# Reading a nanobody interface with an AsnC/Lrp ligand-binding domain

The target, an AsnC/Lrp transcription regulator ligand-binding domain from unclassified Thermoplasmata: MVFAYVLISTKNSYEHEVAGKLSRLDEVVDVEPLLVEETALADPFFEDYALIVKIKADNSKILKKIVDDKIHTIYGVEKTKVASRPKF

The starting binder, a nanobody (VHH): QVQLVESGGRLVQTGGSLRLSCAASGDTFSIDIMGWFRQAPGKEREFVAAIRLSTGRLYYADSVAGRFTISRDNAKNTVALQMNSLKPEDTAIYYCAADVTSSGGISEEYWGQGTQVTVSS

Computed backbone of the complex, before any changes:
Amino acid sequence: MVFAYVLISTKNSYEHEVAGKLSRLDEVVDVEPLLVEETALADPFFEDYALIVKIKADNSKILKKIVDDKIHTIYGVEKTKVASRPKF
Amino acid sequence: QVQLVESGGRLVQTGGSLRLSCAASGDTFSIDIMGWFRQAPGKEREFVAAIRLSTGRLYYADSVAGRFTISRDNAKNTVALQMNSLKPEDTAIYYCAADVTSSGGISEEYWGQGTQVTVSS
């Protein structure tokens, strides 16, 4: 069992719709707006992301399939990034 | 898919200058942002500078603005960090980072191994 945070960028005005669809996935533990503290790292690597999602998977291979096949395919999602920094 | 190798870290005196280099290899056409972070002992890793390759836009942390310059060598998939007016508080391991975004919008961050910069008084 592994956990990961995924950063999500959305089409304009799609944040709530995307968050709602994400929360219905069994693999999704939590969905939140991206907080100022995360963007207060104030770097361009987090620019344009609106949501942060905690997901669970049996292993990292399955985690990647969840992101690619279930999350990224949600209408209104533009970019996804699996957070790899120590703080997450 | 992307490998990053930093070079150029060494010991320098306060007020000195140093140039770091980061070479990217692999699927470099998908790199959206390249830049530098640093981590001093006992502190969290902090942003230093970056360039968004699609626009050429430059980003600097307030602590280095006016002293550090990031630049790109398009022919070599290399970014450089020119560090001038160095201070002891610039002492850290400097990491190169890249944000790789596929045409479908899937992004990944890649990190180099780090290069040590030590600024002596």
């Amino acid at each position: 069992m592994v956990f990961a945070y995924v950063l999500i960028s959305t089409k304009n005005s799609y944040e709530h719709e995307v968050a709602g669809k994400l929360s219905r996935l069994d693999e999704v533990v939590d969905v939140e707006p991206l907080l100022v503290e995360e963007t207060a790292l104030a770097d361009p690597f987090f620019e344009d992301y609106a949501l942060i999602v905690k997901i669970k998977a049996d292993n990292s291979k399955i985690l990647k399939k969840i992101v690619d096949d279930k999350i990224h395919t949600i209408y209104g999602v533009e970019k996804t990034k699996v957070a790899s920094r120590p703080k997450f | 898919q992307v490998q990053l190798v930093e070079s150029g870290g060494r010991l320098v005196q306060t007020g000195g200058s140093l140039r770091l280099s980061c070479a990217a290899s692999g699927d470099t056409f998908s790199i959206d942002i390249m830049g530098w972070f640093r981590q001093a002992p006992g502190k969290e890793r902090e942003f230093v500078a970056a360039i968004r390759l699609s626009t050429g836009r430059l980003y600097y942390a307030d602590s280095v603005a006016g002293r550090f310059t990031i630049s790109r060598d398009n022919a070599k998939n290399t970014v450089a960090l020119q560090m001038n007016s160095l201070k002891p508080e610039d002492t850290a391991i400097y990491y190169c980072a890249a944000d790789v975004t596929s045409s479908g919008g899937i992004s990944e961050e890649y990190w180099g191994q780090g290069t040590q910069v030590t600024v002596s008084s």

The site includes the target's helical residues Pro44, Phe45 and Glu47, a strand running from Glu78 to Val82, and nearby Asp68, His72 and Arg85. The binder's CDR1, CDR2 and framework gather around Pro44 and Phe45, while CDR3 lies along the strand.

All structures and effects here are computed predictions, untested by experiment. Numbering is sequential along each chain, with no antibody scheme. Every substitution is in the binder, and each trial is compared with the baseline, the best design so far.

## 1. What follows from tryptophan in place of Arg52 and lysine in place of Ser107?

Predicted affinity decreases sharply, and no reliable pose emerges. In the baseline, Arg52 forms a salt bridge with the target's Glu47, which tryptophan cannot do. Ser107 sits against the target's Lys81, where another positive charge may be repelled.

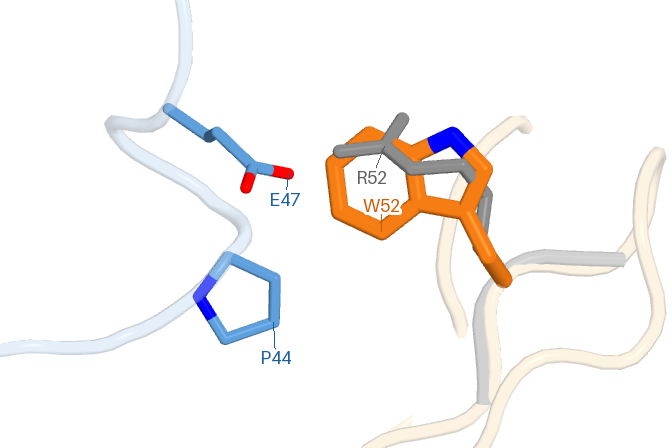
Tryptophan in place of Arg52, overlaid on the baseline pose near Pro44 and Glu47, with the old side chain gray, the new one orange and target residues blue. Here and below, any dashes link polar atoms that lie close in one sampled model; the text goes by what most predictions agree on, which may be fewer bonds.

## 2. How does the binder fare with arginine in place of both Gly35 and Ser107?

It is predicted to bind much more weakly, in an uncertain pose. Gly35 only grazes the target's Phe45, but there may be little room for arginine. Ser107 hydrogen-bonds to the target's Tyr49 and Thr80, a snug setting for a long cation.

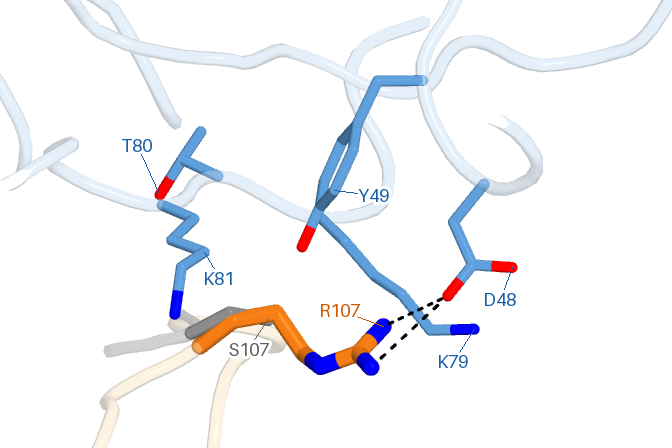
Arginine in place of Ser107, with target residues Tyr49, Thr80 and Lys81.

## 3. What about serine in place of Gly35 and tyrosine in place of Arg52?

The pair is predicted to destabilize the complex greatly, leaving no trustworthy pose. Tyrosine lacks the charge that pairs Arg52 with the target's Glu47, though serine could also crowd the target's Phe45.

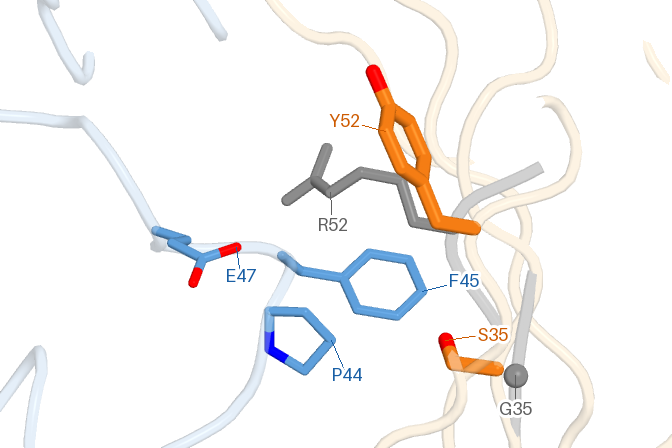
Tyrosine in place of Arg52 and serine in place of Gly35, overlaid on the baseline pose near Pro44, Phe45 and Glu47.

## 4. What happens with lysine in place of Tyr59 and aspartate in place of Ser107?

Predicted affinity decreases steeply, and the pose is unresolved. In CDR2, Tyr59 rests on the target's Pro44 and hydrogen-bonds to its Glu47. Flexible lysine probably substitutes poorly for a flat ring against proline.

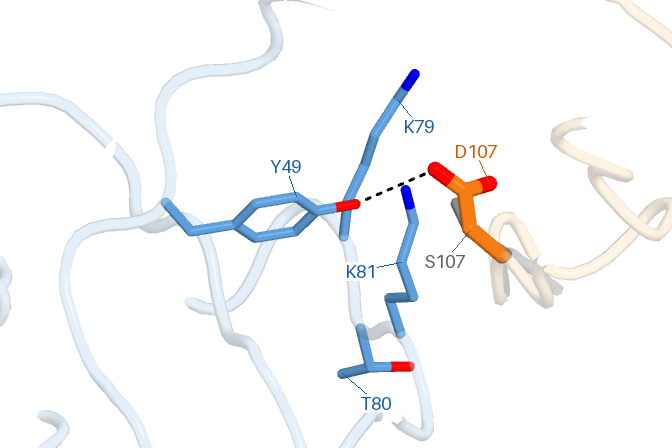
Aspartate in place of Ser107, with target residues Tyr49, Lys79, Thr80 and Lys81.

## 5. And with phenylalanine in place of Tyr59, alongside aspartate in place of Ser107?

This variant is predicted to bind more weakly. Phe59 still rests on the target's Pro44 but has no hydroxyl for its Glu47. Asp107 keeps serine's contacts, while the binder's Glu109 leaves the target's Phe45. Only position 59 differs from trial 4, so the smaller loss favors a ring over lysine there.

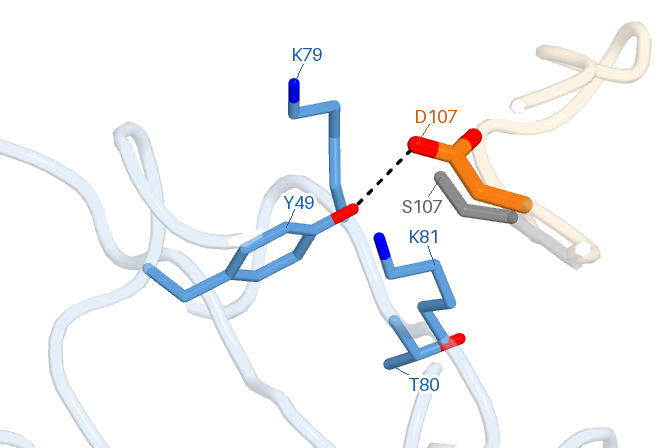
Aspartate in place of Ser107, beside the target's Tyr49 and Lys79 to Lys81.

## 6. What comes of glutamate in place of Arg57, aspartate in place of Tyr59 and tyrosine in place of Glu109?

The complex is predicted to be greatly destabilized, with no dependable pose. Two acids replace partners of the target's Glu47, probably turning attraction into repulsion. Tyrosine also cannot reproduce Glu109's salt bridges to the target's Lys81 and Arg85.

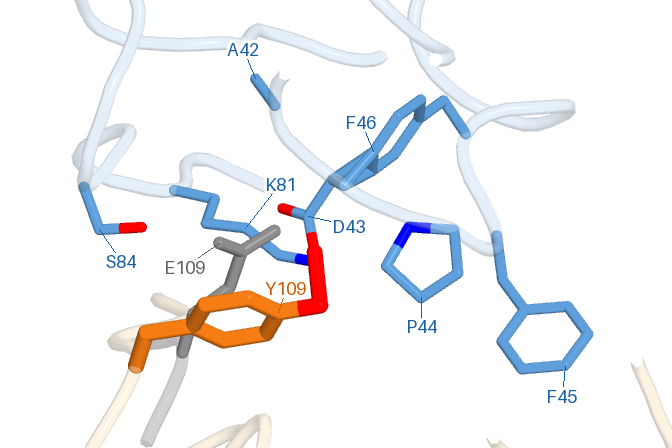
Tyrosine in place of Glu109, with target residues including Phe45, Lys81 and Ser84.

## 7. How do glutamate in place of Asp99 and arginine in place of Gly104 affect the complex?

They are predicted to stabilize it, and both enter the baseline. In CDR3, Asp99 touches the target's Phe45 and pairs with its Lys81. Glutamate, one carbon longer, keeps these contacts and also reaches the target's Tyr49 and Lys79, although it approaches the like-charged Asp48. Arg104 retains glycine's backbone hydrogen bond to the target's His72. Glutamate's reach is a plausible explanation, but neither substitution is tested alone.

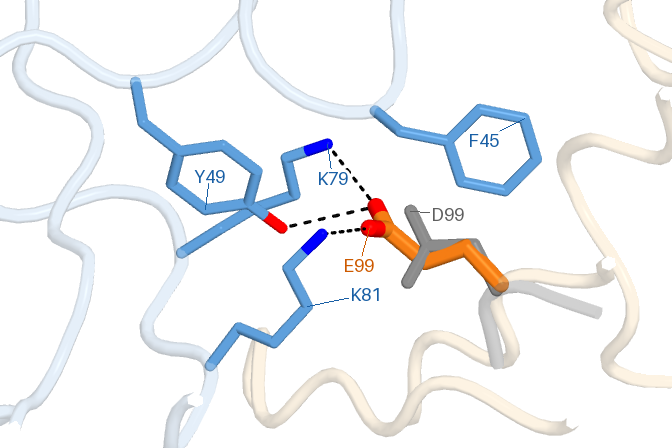
Glutamate in place of Asp99, with target residues Phe45, Tyr49, Lys79 and Lys81.

## 8. What is the effect of glutamine in place of Arg52 and histidine in place of Gly105?

Predicted affinity decreases greatly, and the binder cannot be placed reliably. Arg52 now pairs with the target's Asp48, a salt bridge unavailable to glutamine. Gly105 makes backbone hydrogen bonds to the target's His72 and Thr80, an approach that a side chain might obstruct.

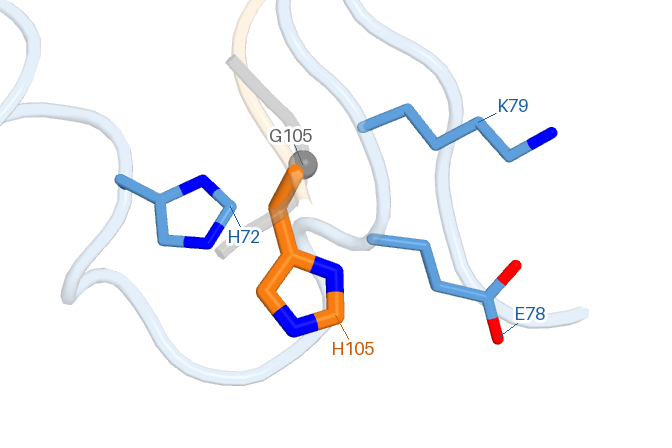
Histidine in place of Gly105, with target residues His72, Glu78 and Lys79.

## 9. Where do tryptophan in place of Arg52 and glutamine in place of Glu99 lead?

The design is predicted to bind far more weakly. Trp52 gives up the salt bridge to the target's Asp48 and only brushes its Pro44 and Glu47. Gln99 still touches the target's Phe45 and hydrogen-bonds to its Lys81, but loses the Tyr49 bond and both salt bridges. Charge seems to matter at one or both positions.

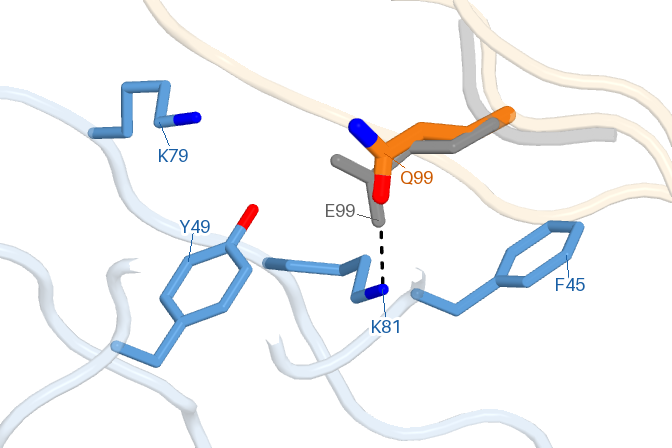
Glutamine in place of Glu99, with target residues Phe45, Tyr49, Lys79 and Lys81.

## 10. What about methionine in place of Arg52, glutamine in place of Thr101 and asparagine in place of Ser107?

A large decrease in predicted affinity follows, with the pose in doubt. Methionine approaches arginine's length but lacks its charge. Thr101 and Ser107 lie against the target's Lys79 and Lys81 respectively, where larger amides may fit poorly.

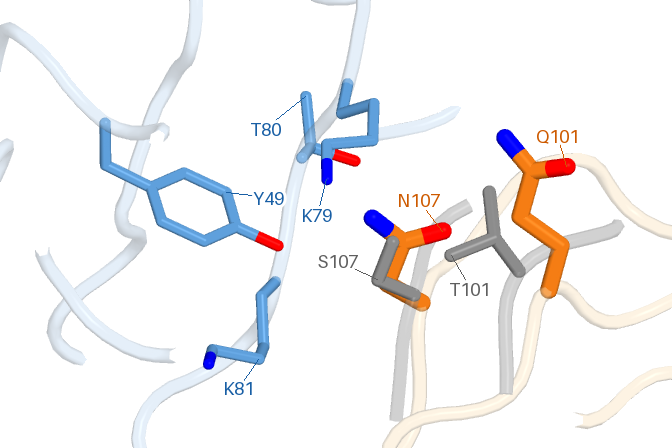
Asparagine in place of Ser107 and glutamine in place of Thr101, overlaid on the baseline pose near Tyr49 and Lys79 to Lys81.

## 11. What results from tryptophan in place of Met34, aspartate in place of Arg52 and leucine in place of Tyr59?

The binder is predicted to bind much more weakly, and in a different orientation. Asp52 pairs with the target's Lys81 instead of its Asp48. Leu59 leaves the target's Ala42 and Pro44 for its Leu7, Val36 and Tyr49. Position 34 makes no lasting contact before or after. The CDR2 changes may remove anchors for the original pose.

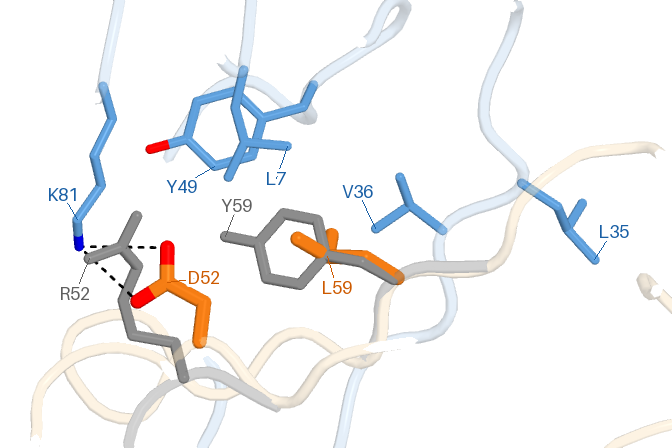
Leucine in place of Tyr59 and aspartate in place of Arg52, with the baseline binder overlaid on the variant's pose near Leu7, Val36, Tyr49 and Lys81.

## 12. How does CDR3 respond to glycine in place of Ala97, alanine in place of Thr101 and aspartate in place of Gly105?

The set is predicted to destabilize the complex severely, and no credible pose remains. The first two substitutions trim side chains that touch the target's Phe45 and Lys79. Aspartate adds bulk and charge where Gly105 meets the target's strand.

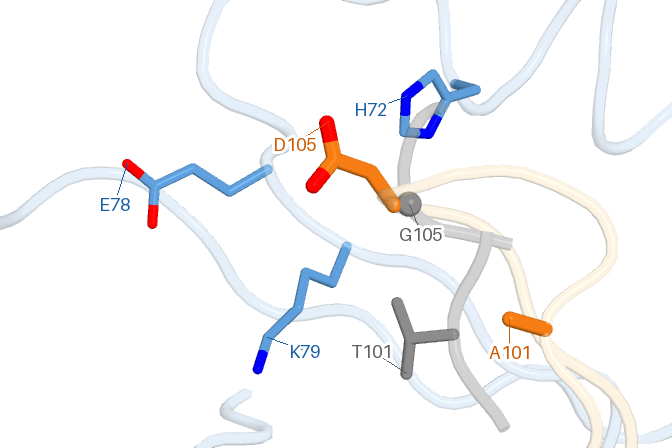
Aspartate in place of Gly105 and alanine in place of Thr101, with target residues His72, Glu78 and Lys79.

## 13. What happens with tryptophan in place of Ala98, isoleucine in place of Glu99 and histidine in place of Ile106?

Predicted affinity decreases markedly. Trp98 loses alanine's faint contact with the target's Phe45. Ile99 stays against the target's Phe45 and Lys81 but forfeits glutamate's polar bonds. His106 remains on the target's His72 and adds a hydrogen bond to its Asp68, evidently too little to compensate.

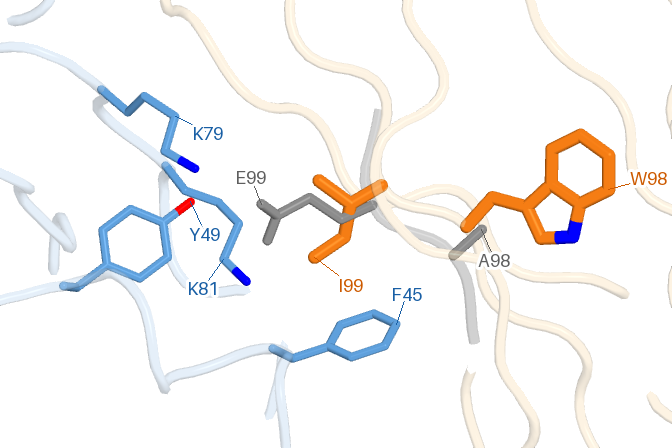
Isoleucine in place of Glu99 and tryptophan in place of Ala98, with target residues Phe45, Tyr49, Lys79 and Lys81.

## 14. What do valine in place of Ile33 and leucine in place of Glu109 do?

The variant is predicted to bind far more weakly, without a convincing pose. Valine shortens a CDR1 side chain covering the target's Pro44 and Phe45. Leucine removes the charge that engages the target's Lys81 and Arg85. Either could contribute.

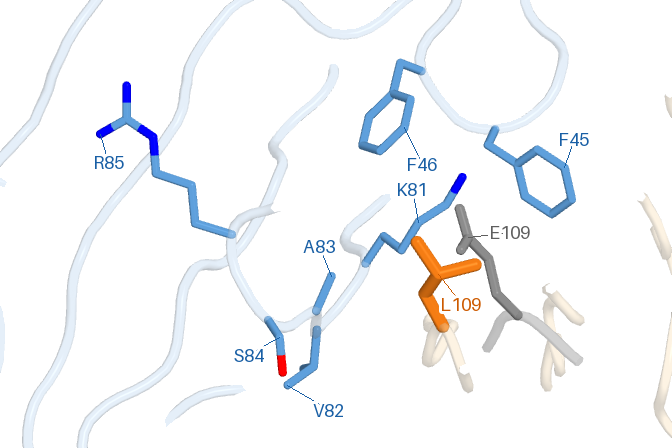
Leucine in place of Glu109, with target residues including Phe45, Lys81 and Arg85.

## 15. What follows from asparagine in place of Asp32 and tyrosine in place of Ile106?

Predicted affinity increases, and both substitutions are carried forward. Tyr106 keeps isoleucine's contact with the target's His72 and also lies against its Asp68, forming a hydrogen bond. The binder's Arg52 regains a bond to the target's Pro44 backbone. Position 32 has no persistent contact either way, so tyrosine is the likelier contributor, though this is not isolated.

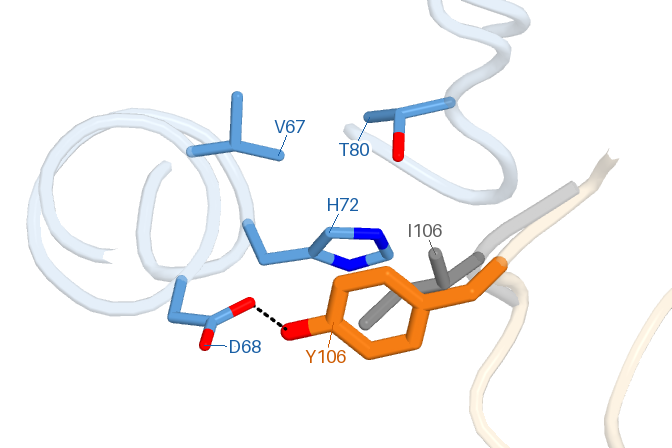
Tyrosine in place of Ile106, with target residues Val67, Asp68, His72 and Thr80.

## 16. How does the design fare with aspartate in place of Glu99 and glutamine in place of Ser107?

It is predicted to bind much more weakly. Asp99 keeps its salt bridge to the target's Lys81, and Gln107 its backbone bond to the target's Thr80, but both positions lose hydrogen bonds to the target's Tyr49. The binder's Tyr106 also loses its bond to the target's Asp68, suggesting a wider CDR3 disturbance.

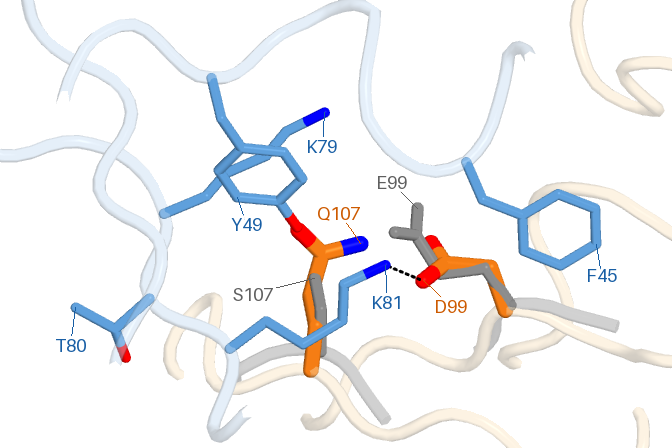
Glutamine in place of Ser107 and aspartate in place of Glu99, with target residues Phe45, Tyr49 and Lys79 to Lys81.

## 17. What comes of valine in place of Met34, aspartate in place of Ser102 and asparagine in place of Tyr106?

The design is predicted to bind more tightly and becomes the baseline. Asn106 trades tyrosine's packing for hydrogen bonds to the target's Asp68, His72 and Thr80; a compact amide that both donates and accepts may suit this polar corner. Val34, like methionine, only skims the target's Phe45, and position 102 stays without steady contact. The three share the credit.

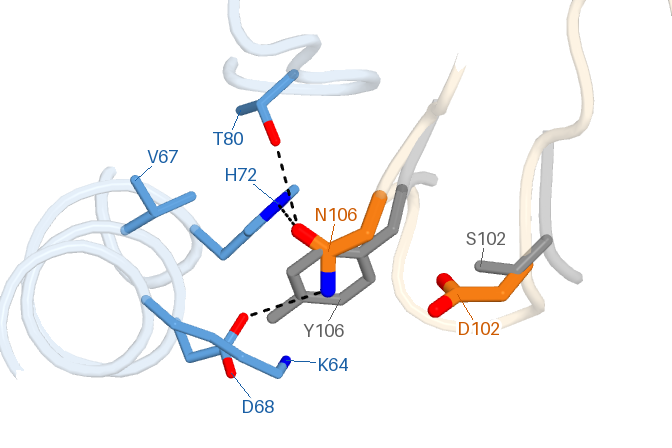
Asparagine in place of Tyr106 and aspartate in place of Ser102, with target residues including Asp68, His72 and Thr80.

## 18. What is the effect of valine in place of Ile33 and glutamate in place of Ser107?

They are predicted to destabilize the complex substantially. Val33 still touches the target's Pro44 and Phe45, and Glu107 keeps serine's contacts while adding a salt bridge to the target's Lys79. Elsewhere, the binder's Arg45 loses the target's Pro86 and Phe88, and Arg52 loses the target's Asp48. These distant losses may outweigh the local gain.

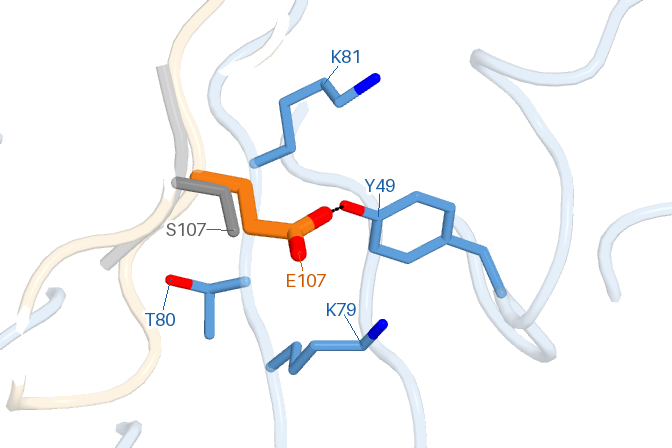
Glutamate in place of Ser107, with target residues Tyr49, Lys79, Thr80 and Lys81.

## 19. What about leucine in place of Ile33 and methionine in place of Val34?

Predicted affinity decreases. Both positions keep their partners, the target's Pro44 and Phe45 for position 33 and a glancing touch on Phe45 for 34. The binder's Glu99 and Trp111 lose packing against the target's Tyr49 and Phe88, respectively, but the local contacts do not explain why.

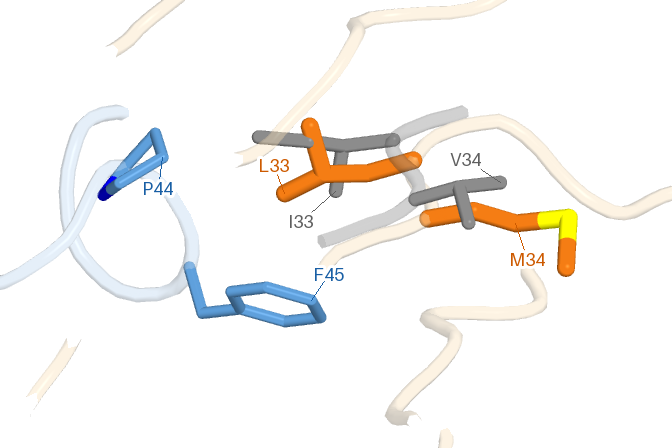
Leucine in place of Ile33 and methionine in place of Val34, with target residues Pro44 and Phe45.

## What the predictions favor

The best design comes from trial 17 and carries Asn32, Val34, Glu99, Asp102, Arg104 and Asn106. It is predicted to bind far more tightly than the start, with a confidently modelled interface.

Its sequence: QVQLVESGGRLVQTGGSLRLSCAASGDTFSINIVGWFRQAPGKEREFVAAIRLSTGRLYYADSVAGRFTISRDNAKNTVALQMNSLKPEDTAIYYCAAEVTDSRGNSEEYWGQGTQVTVSS

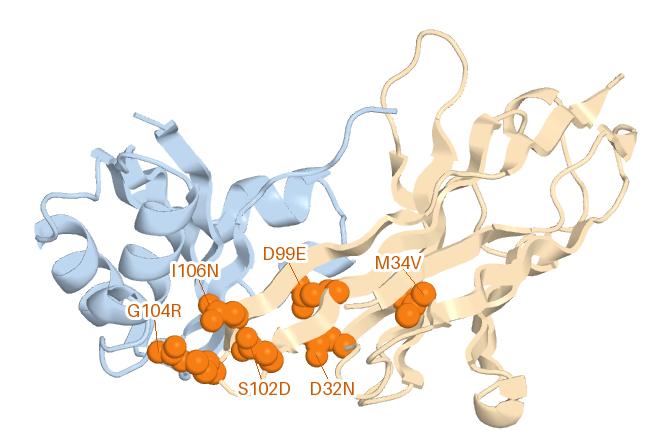
The whole final complex, with the target pale blue, the binder pale orange and side chains differing from the start as orange spheres.

The predictions favor covering the target's Pro44 and Phe45 with nonpolar and aromatic side chains: the binder's Ile33, Phe37, Phe47, Tyr59 and Ala97. Charges should complement each other, with the binder's Arg52 and Arg57 facing the target's acidic Glu47 and Asp48 patch, and Glu99 and Glu109 facing its basic Lys79, Lys81 and Arg85.

Along the target's strand, small Gly105 and Ser107 are favored for backbone bonding to Thr80. Beside them, the binder's Asn106 and Arg104 offer polar groups to the target's Asp68 and His72. Framework residues Arg45, Tyr95 and Trp111 cover the target's tail around Phe88.

The predictions argue against removing those charges, losing the ring at 59, reshaping Ile33 or enlarging positions 35, 105 and 107. Because substitutions always come in groups, these warnings are inferences from recurring patterns.